# Design review: an antibody Fv against ribonuclease P protein

The target was the ribonuclease P protein component from a Rhodocyclaceae bacterium.

Target sequence: MAENTRFRPGQRLHQASEFSAVFKNRRVLRSRLFDLHWRSSMPGQELQTSRLGLVIPKRLARRAVMRNLMKRIAREAFRHRLVMLPPMDLVLKLARKPALIPGEPGLVHPADKVFRQQLAEEIDALLLSLPGVAAHAVRADAPLKAD

Starting Fv, with heavy (H:) and light (L:) chains each numbered sequentially: VH: QVQLVQSGAEVKKPGASVKVSCKASGYTFYIFQMSWVRQAPGQGLEWMGVIGYGRDAKYAQKLQGRVTMTTDTSTSTAYMELRSLRSDDTAVYYCARRIEDRLDVWGQGTTVTVSS VL: DIQMTQSPSSLSASVGDRVTITCRASEDINDFLSWYQQKPGKAPKLLIYAANYLETGVPSRFSGSGSGTDFTLTISSLQPEDFATYYCQQGSNGITFGQGTKLEIK

Predicted structure:
Amino acid sequence: MAENTRFRPGQRLHQASEFSAVFKNRRVLRSRLFDLHWRSSMPGQELQTSRLGLVIPKRLARRAVMRNLMKRIAREAFRHRLVMLPPMDLVLKLARKPALIPGEPGLVHPADKVFRQQLAEEIDALLLSLPGVAAHAVRADAPLKAD
Amino acid sequence: QVQLVQSGAEVKKPGASVKVSCKASGYTFYIFQMSWVRQAPGQGLEWMGVIGYGRDAKYAQKLQGRVTMTTDTSTSTAYMELRSLRSDDTAVYYCARRIEDRLDVWGQGTTVTVSS
Amino acid sequence: DIQMTQSPSSLSASVGDRVTITCRASEDINDFLSWYQQKPGKAPKLLIYAANYLETGVPSRFSGSGSGTDFTLTISSLQPEDFATYYCQQGSNGITFGQGTKLEIK
């Protein structure tokens, strides 16, 4: 089977109730900038794949270009790891103002390559920390690149 | 693979301080938190605190005021310093990577002996 | 602090036995419960997290169950290498370990 890595409508959380169900589970992987909320797919569902919701609060990322960058990076990371993920619902939430790692070169700017790389690496590491990922791995994937 | 390698054993007198290091490899250090856990001889595990890049350190209430946890991202190293040592601080001190609510990878342990 | 109480404090069992260790929390911790194995002179090793998820590389004879306040670690067919002390750990509010259960083979 050739895996399609595009982010499809069926791979998104759409309704507020779907987001709420993930948050009510109280399961969260935390990193420097993000909280990745997760839960197993609901019992009895026919879906056999993971879904992603995104929460990028305007108070933490005021400019739309920054929020759109983060959404694009998150969706790309999710698509790359989809075949490795056991079926679950995910919400990736920006939890802190964007920042570079202290002592690293670059600017907190959507066009900055170092900043994009740090975002991509951080989100990918969160996805790889989800339960059951190693047991679901089909093949090694290339590391993600920030655009 | 993820490894946590700790500094060597220490022998200290009461009232002194000890600083234990924990060097991480095999993962992106600054993304996740590090916990410290100690174990007195013949006793169980006691959580000491947690530190993570971009998050304030949080300490066990019993140790508040005597412990400082820091990190050095450039060397991928976490540190735990315990001050005003007492004989009941004699223990093996572990660093452990925290993922969510679990400690998935542990260092080999550092024996700290506090004796007069 | 949330107190974690393990039962029994120690037990002896034979190779091939089914072994059950229980852990009780002083308040509801949902499924924020992990199990660790510690052999003499070694660091603890994570076995189970989120009450029933098996850590990578852990033999399938280990399983976890429970939610809320009562949790169980089961070894379905005891092996000689399972001689160790077992700890439960809550992560709902801070981190607290149980007092440990020493499993002796024989």

All structures were computed, and every statement about binding is a prediction drawn from a modelled interface, not a measurement.

## 1. Leucine in place of H:Ile99

H:Ile99, in CDR-H3, rested against target Ser129. With leucine there, the modelled interface deteriorated, and the starting Fv remained the current lead. Leucine kept Ser129 and reached target Leu29, while H:Tyr30 gained target Arg32, so the contacts did not explain the decline.

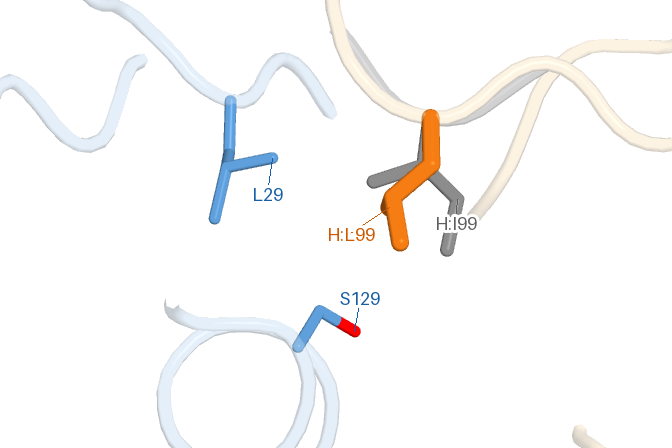
Leucine (new, orange) in place of H:Ile99 (old, gray), with target Leu29 and Ser129 in blue. Dashes in these pictures mark polar contacts in a single prediction; the description keeps to bonds found in a majority of the models.

## 2. Proline in place of H:Arg102

H:Arg102, in CDR-H3, hydrogen-bonded to the backbone of target Ser129. Proline was expected to reduce affinity sharply. The model could not place this design reliably. Proline cannot donate that hydrogen bond, and its ring may also have distorted the loop.

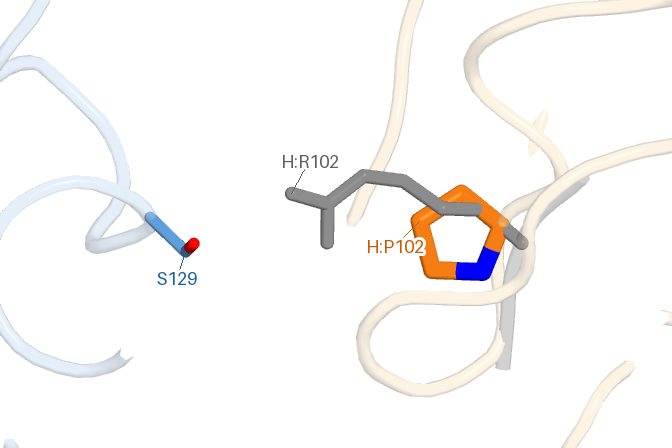
Proline in place of H:Arg102, with target Ser129.

## 3. Isoleucine in place of L:Tyr49, tryptophan in place of L:Tyr53

Framework residue L:Tyr49 and CDR-L2 residue L:Tyr53 both lay against target Pro131. Mutating them together improved the modelled interface, and this design became the current lead. L:Trp53 covered target Pro131 and Gly132, L:Ile49 made no consistent contact, and L:Ser92 lost its hydrogen bond to target Arg26. The broader indole may have suited the proline-glycine surface, but neither mutation was tested alone.

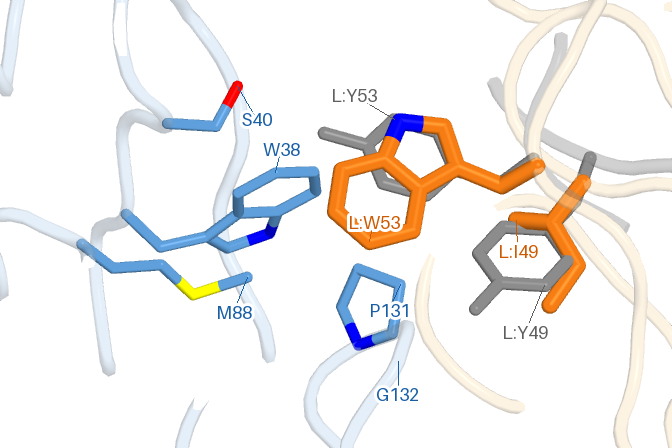
Isoleucine in place of L:Tyr49 and tryptophan in place of L:Tyr53, with target Met88, Pro131 and Gly132.

## 4. Aspartate in place of L:Phe32

In CDR-L1, L:Phe32 leaned on target Arg26 and Arg27. The modelled interface deteriorated greatly with aspartate, and no dependable binding geometry emerged. An acid can pair with arginine, but here the ring's flat packing surface probably mattered more than charge.

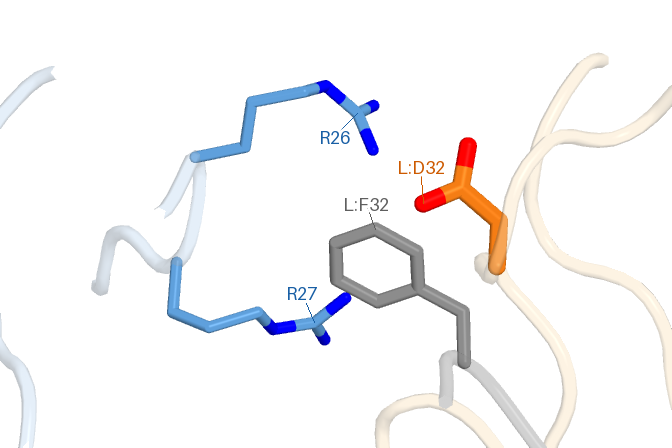
Aspartate in place of L:Phe32, with target Arg26 and Arg27.

## 5. Phenylalanine in place of H:Tyr53

In the current lead, H:Tyr53 of CDR-H2 touched target Arg32, Ile101 and Pro102. Phenylalanine left predicted affinity essentially unchanged and was not kept. Its ring settled against target Ser31 and Arg32, and the even result suggested that the tyrosine hydroxyl offered little net benefit.

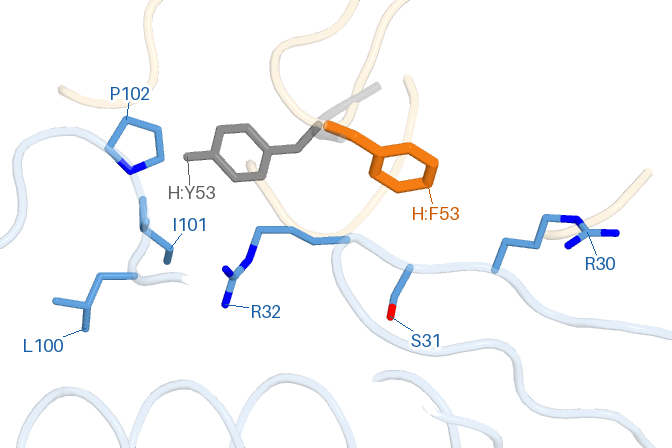
Phenylalanine in place of H:Tyr53, with target Ser31, Arg32, Ile101 and Pro102.

## 6. Tryptophan in place of L:Phe32

This mutation enlarged the ring that met target Arg26 and Arg27. A large loss of affinity was predicted. Tryptophan still touched both arginines, so the contacts gave no explanation, although its bulk may have fitted poorly.

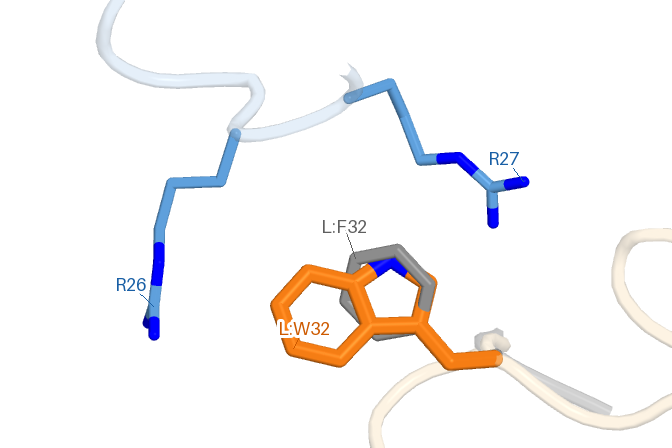
Tryptophan in place of L:Phe32, with target Arg26 and Arg27.

## 7. Tyrosine in place of L:Phe32

Tyrosine added a hydroxyl to the same ring beside target Arg26 and Arg27. The modelled interface deteriorated. The new residue stayed against Arg27 but exchanged its packing with Arg26 for a hydrogen bond to that residue's backbone, apparently a poor trade.

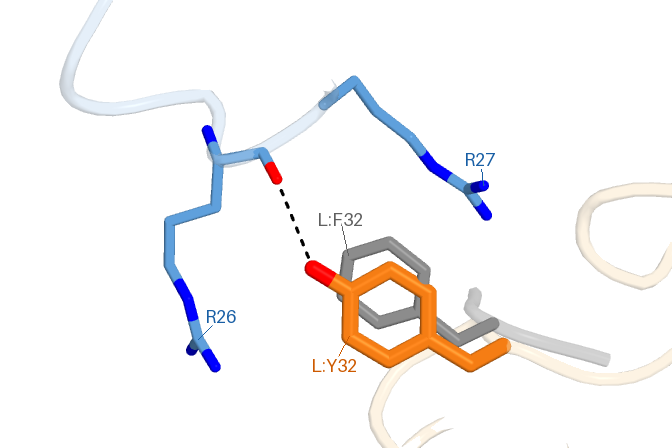
Tyrosine in place of L:Phe32, with target Arg26 and Arg27.

## 8. Serine in place of H:Phe32

H:Phe32, in CDR-H1, covered the helical target residues Ala125 and Ser129. Serine was expected to reduce affinity. It made no lasting contact, probably because it was too short to reach the helix.

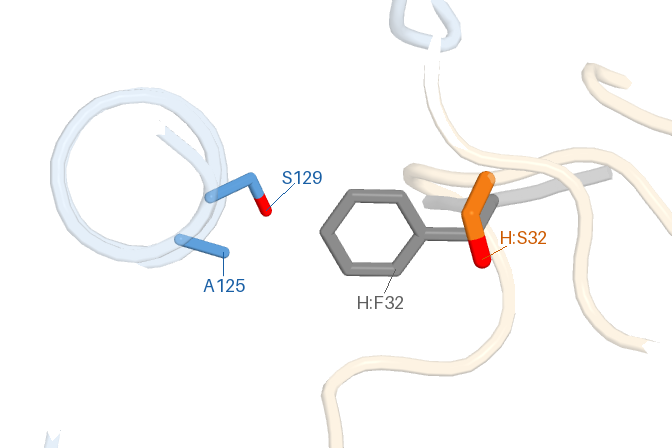
Serine in place of H:Phe32, with target Ala125 and Ser129.

## 9. Proline in place of H:Ile31, aspartate in place of H:Gly54

H:Ile31 in CDR-H1 touched target Glu122 and Ala125, while the backbone of H:Gly54 in CDR-H2 hydrogen-bonded to target Arg96. With both mutations, the modelled interface deteriorated.

H:Asp54 formed a salt bridge with Arg96, and H:Pro31 met target Ser31 and Glu122 but left Ala125. Elsewhere, L:Trp53 lost target Gly132, and H:Arg102 approached the similarly charged target Arg27. These costs may have outweighed the salt bridge, though the mutations' effects could not be separated.

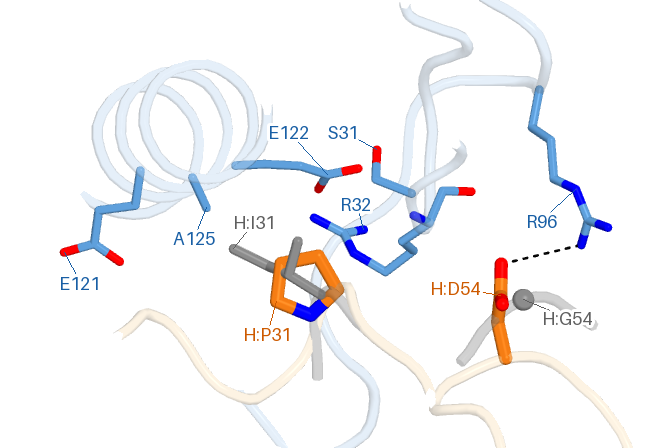
Proline in place of H:Ile31 and aspartate in place of H:Gly54, with target Ser31, Arg96, Glu122 and Ala125.

## 10. Glutamine in place of H:Tyr53

A flexible amide replaced the ring that lay against target Arg32, Ile101 and Pro102. The mutation was expected to enhance affinity and joined the light-chain pair in the current lead.

H:Gln53 hydrogen-bonded to the backbone of target Arg30, touched Ser31 and Arg32, and bonded through its own backbone to target Arg96. H:Tyr30 also picked up target Pro102. Since phenylalanine had made little difference, the gain plausibly came from the amide's ability to engage the target backbone.

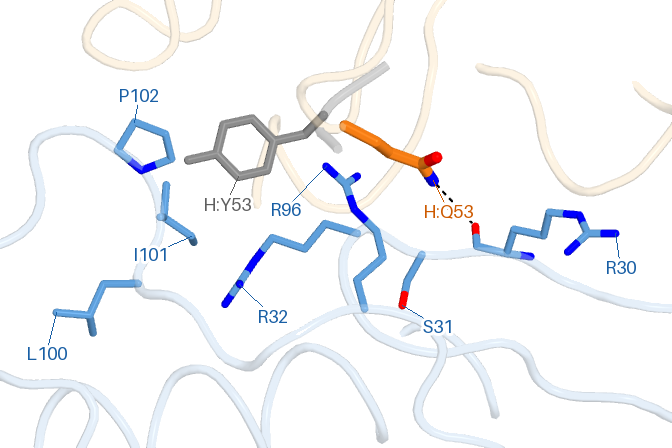
Glutamine in place of H:Tyr53, with target Arg30, Ser31, Arg32 and Arg96.

## 11. Glutamate in place of H:Tyr30

H:Tyr30, in CDR-H1, now contacted target Arg32, Ile101 and Pro102. Glutamate improved the modelled interface and was carried into the current lead. It retained only Ile101, and H:Arg102 drew near target Arg27, so the contacts did not account for the gain. Longer-range attraction to the nearby target arginines was one possibility.

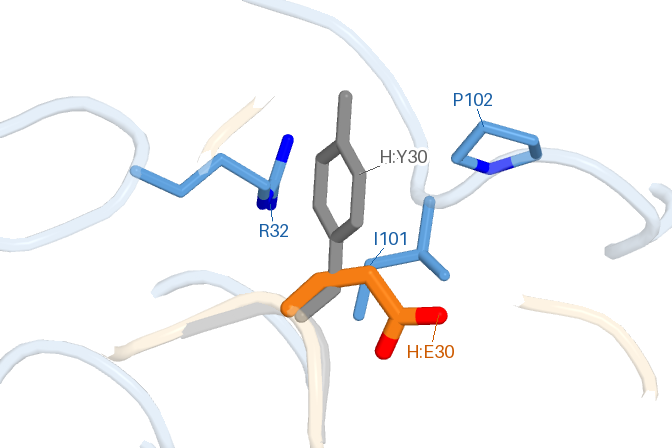
Glutamate in place of H:Tyr30, with target Arg32, Ile101 and Pro102.

## 12. Serine in place of H:Arg55

H:Arg55, in CDR-H2, held its positive charge close to target Arg96. Predicted affinity held about steady with serine, and the current lead kept arginine. Serine hydrogen-bonded to Arg96, so neither that bond nor the apparent repulsion it replaced seemed to count for much.

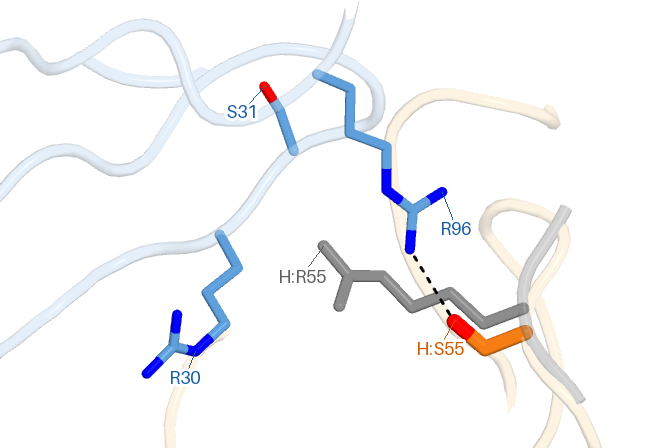
Serine in place of H:Arg55, with target Arg30, Ser31 and Arg96.

## 13. Leucine in place of L:Phe32

Here a branched hydrophobic side chain replaced the ring against target Arg26 and Arg27. The modelled interface deteriorated markedly. Leucine reached only Arg27. Taken with aspartate, tryptophan and tyrosine, this suggested that the site favored a flat, nonpolar ring of phenylalanine's size.

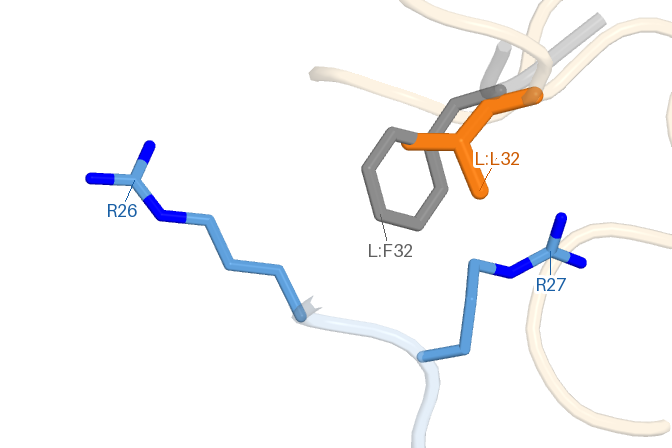
Leucine in place of L:Phe32, with target Arg26 and Arg27.

## 14. Glutamine in place of H:Ile31

In the current lead, H:Ile31 nestled against target Ser31, Glu122 and Ala125, and its backbone hydrogen-bonded to that of target Arg32. Glutamine was expected to reduce affinity greatly. Its placement was uncertain, but a longer, polar side chain may have been unable to reproduce isoleucine's compact packing.

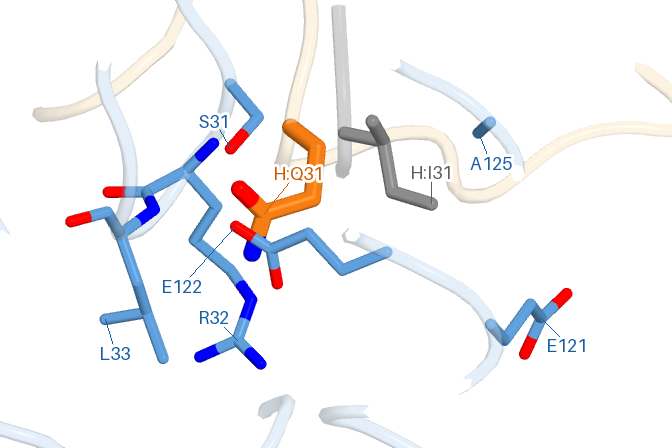
Glutamine in place of H:Ile31, overlaid on the earlier design's pose, with target Ser31, Arg32, Glu122 and Ala125.

## 15. Leucine in place of H:Asp101

H:Asp101, in CDR-H3, formed a salt bridge with target Arg27. With leucine, the modelled interface deteriorated severely, leaving no trustworthy arrangement of the complex. Losing the charge pair was the likely cause, particularly with the positive H:Arg102 also near Arg27.

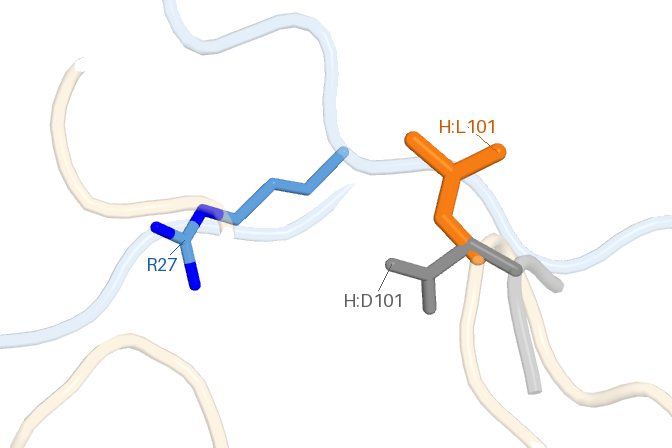
Leucine in place of H:Asp101, with target Arg27.

## 16. Serine in place of H:Ile31

This mutation shortened the residue that touched target Ser31, Glu122 and Ala125 and bonded to the Arg32 backbone. Predicted affinity fell steeply, and the current lead stood. Serine only grazed target Arg30, Ser31 and Arg32, although H:Ile99 gained contact with target Ser129. As with glutamine, a polar group seemed a poor substitute for branched hydrophobic bulk.

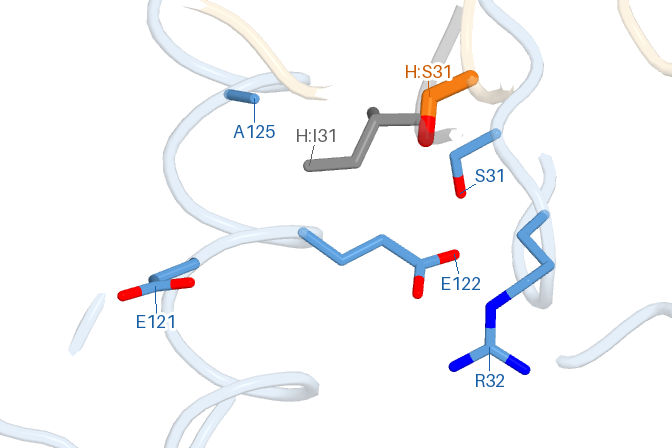
Serine in place of H:Ile31, with target Ser31, Arg32, Glu122 and Ala125.

## The final design and what the predictions favored

Design 11 was the best overall, with a modelled interface greatly improved over the start. It carried H:Glu30, H:Gln53, L:Ile49 and L:Trp53.

Final sequence: VH: QVQLVQSGAEVKKPGASVKVSCKASGYTFEIFQMSWVRQAPGQGLEWMGVIGQGRDAKYAQKLQGRVTMTTDTSTSTAYMELRSLRSDDTAVYYCARRIEDRLDVWGQGTTVTVSS VL: DIQMTQSPSSLSASVGDRVTITCRASEDINDFLSWYQQKPGKAPKLLIIAANWLETGVPSRFSGSGSGTDFTLTISSLQPEDFATYYCQQGSNGITFGQGTKLEIK

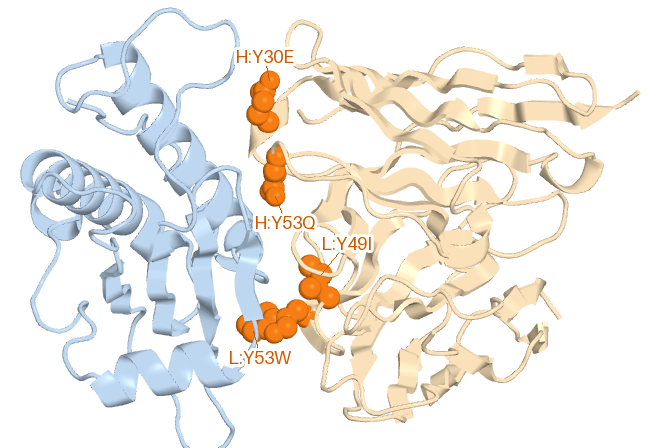
The final complex, with the target pale blue, the binder pale orange and side chains that differ from the start as orange spheres.

The predictions favored surrounding target Arg27 with acids. H:Glu100, H:Asp101 and L:Asp31 all formed salt bridges with it, although only H:Asp101 was tested. Beside them, L:Phe32 lay against target Arg26 and Arg27 and outperformed every replacement tried. The target helix around Ala125 favored the hydrophobic H:Ile31 and H:Phe32, while H:Arg102 supplied a hydrogen bond to the target Ser129 backbone.

Near target Arg32, polar side chains were preferred to tyrosine: an amide at H:53 and an acid at H:30. Around target Pro131, the predictions favored the broad ring of L:Trp53, tested only together with L:Ile49.

They argued against replacing L:Phe32, putting polar residues at H:31 or serine at H:32, removing the charge at H:101, and using proline at H:102 or leucine at H:99. An added hydrogen bond or salt bridge did not reliably enhance predicted affinity, especially where existing packing was lost.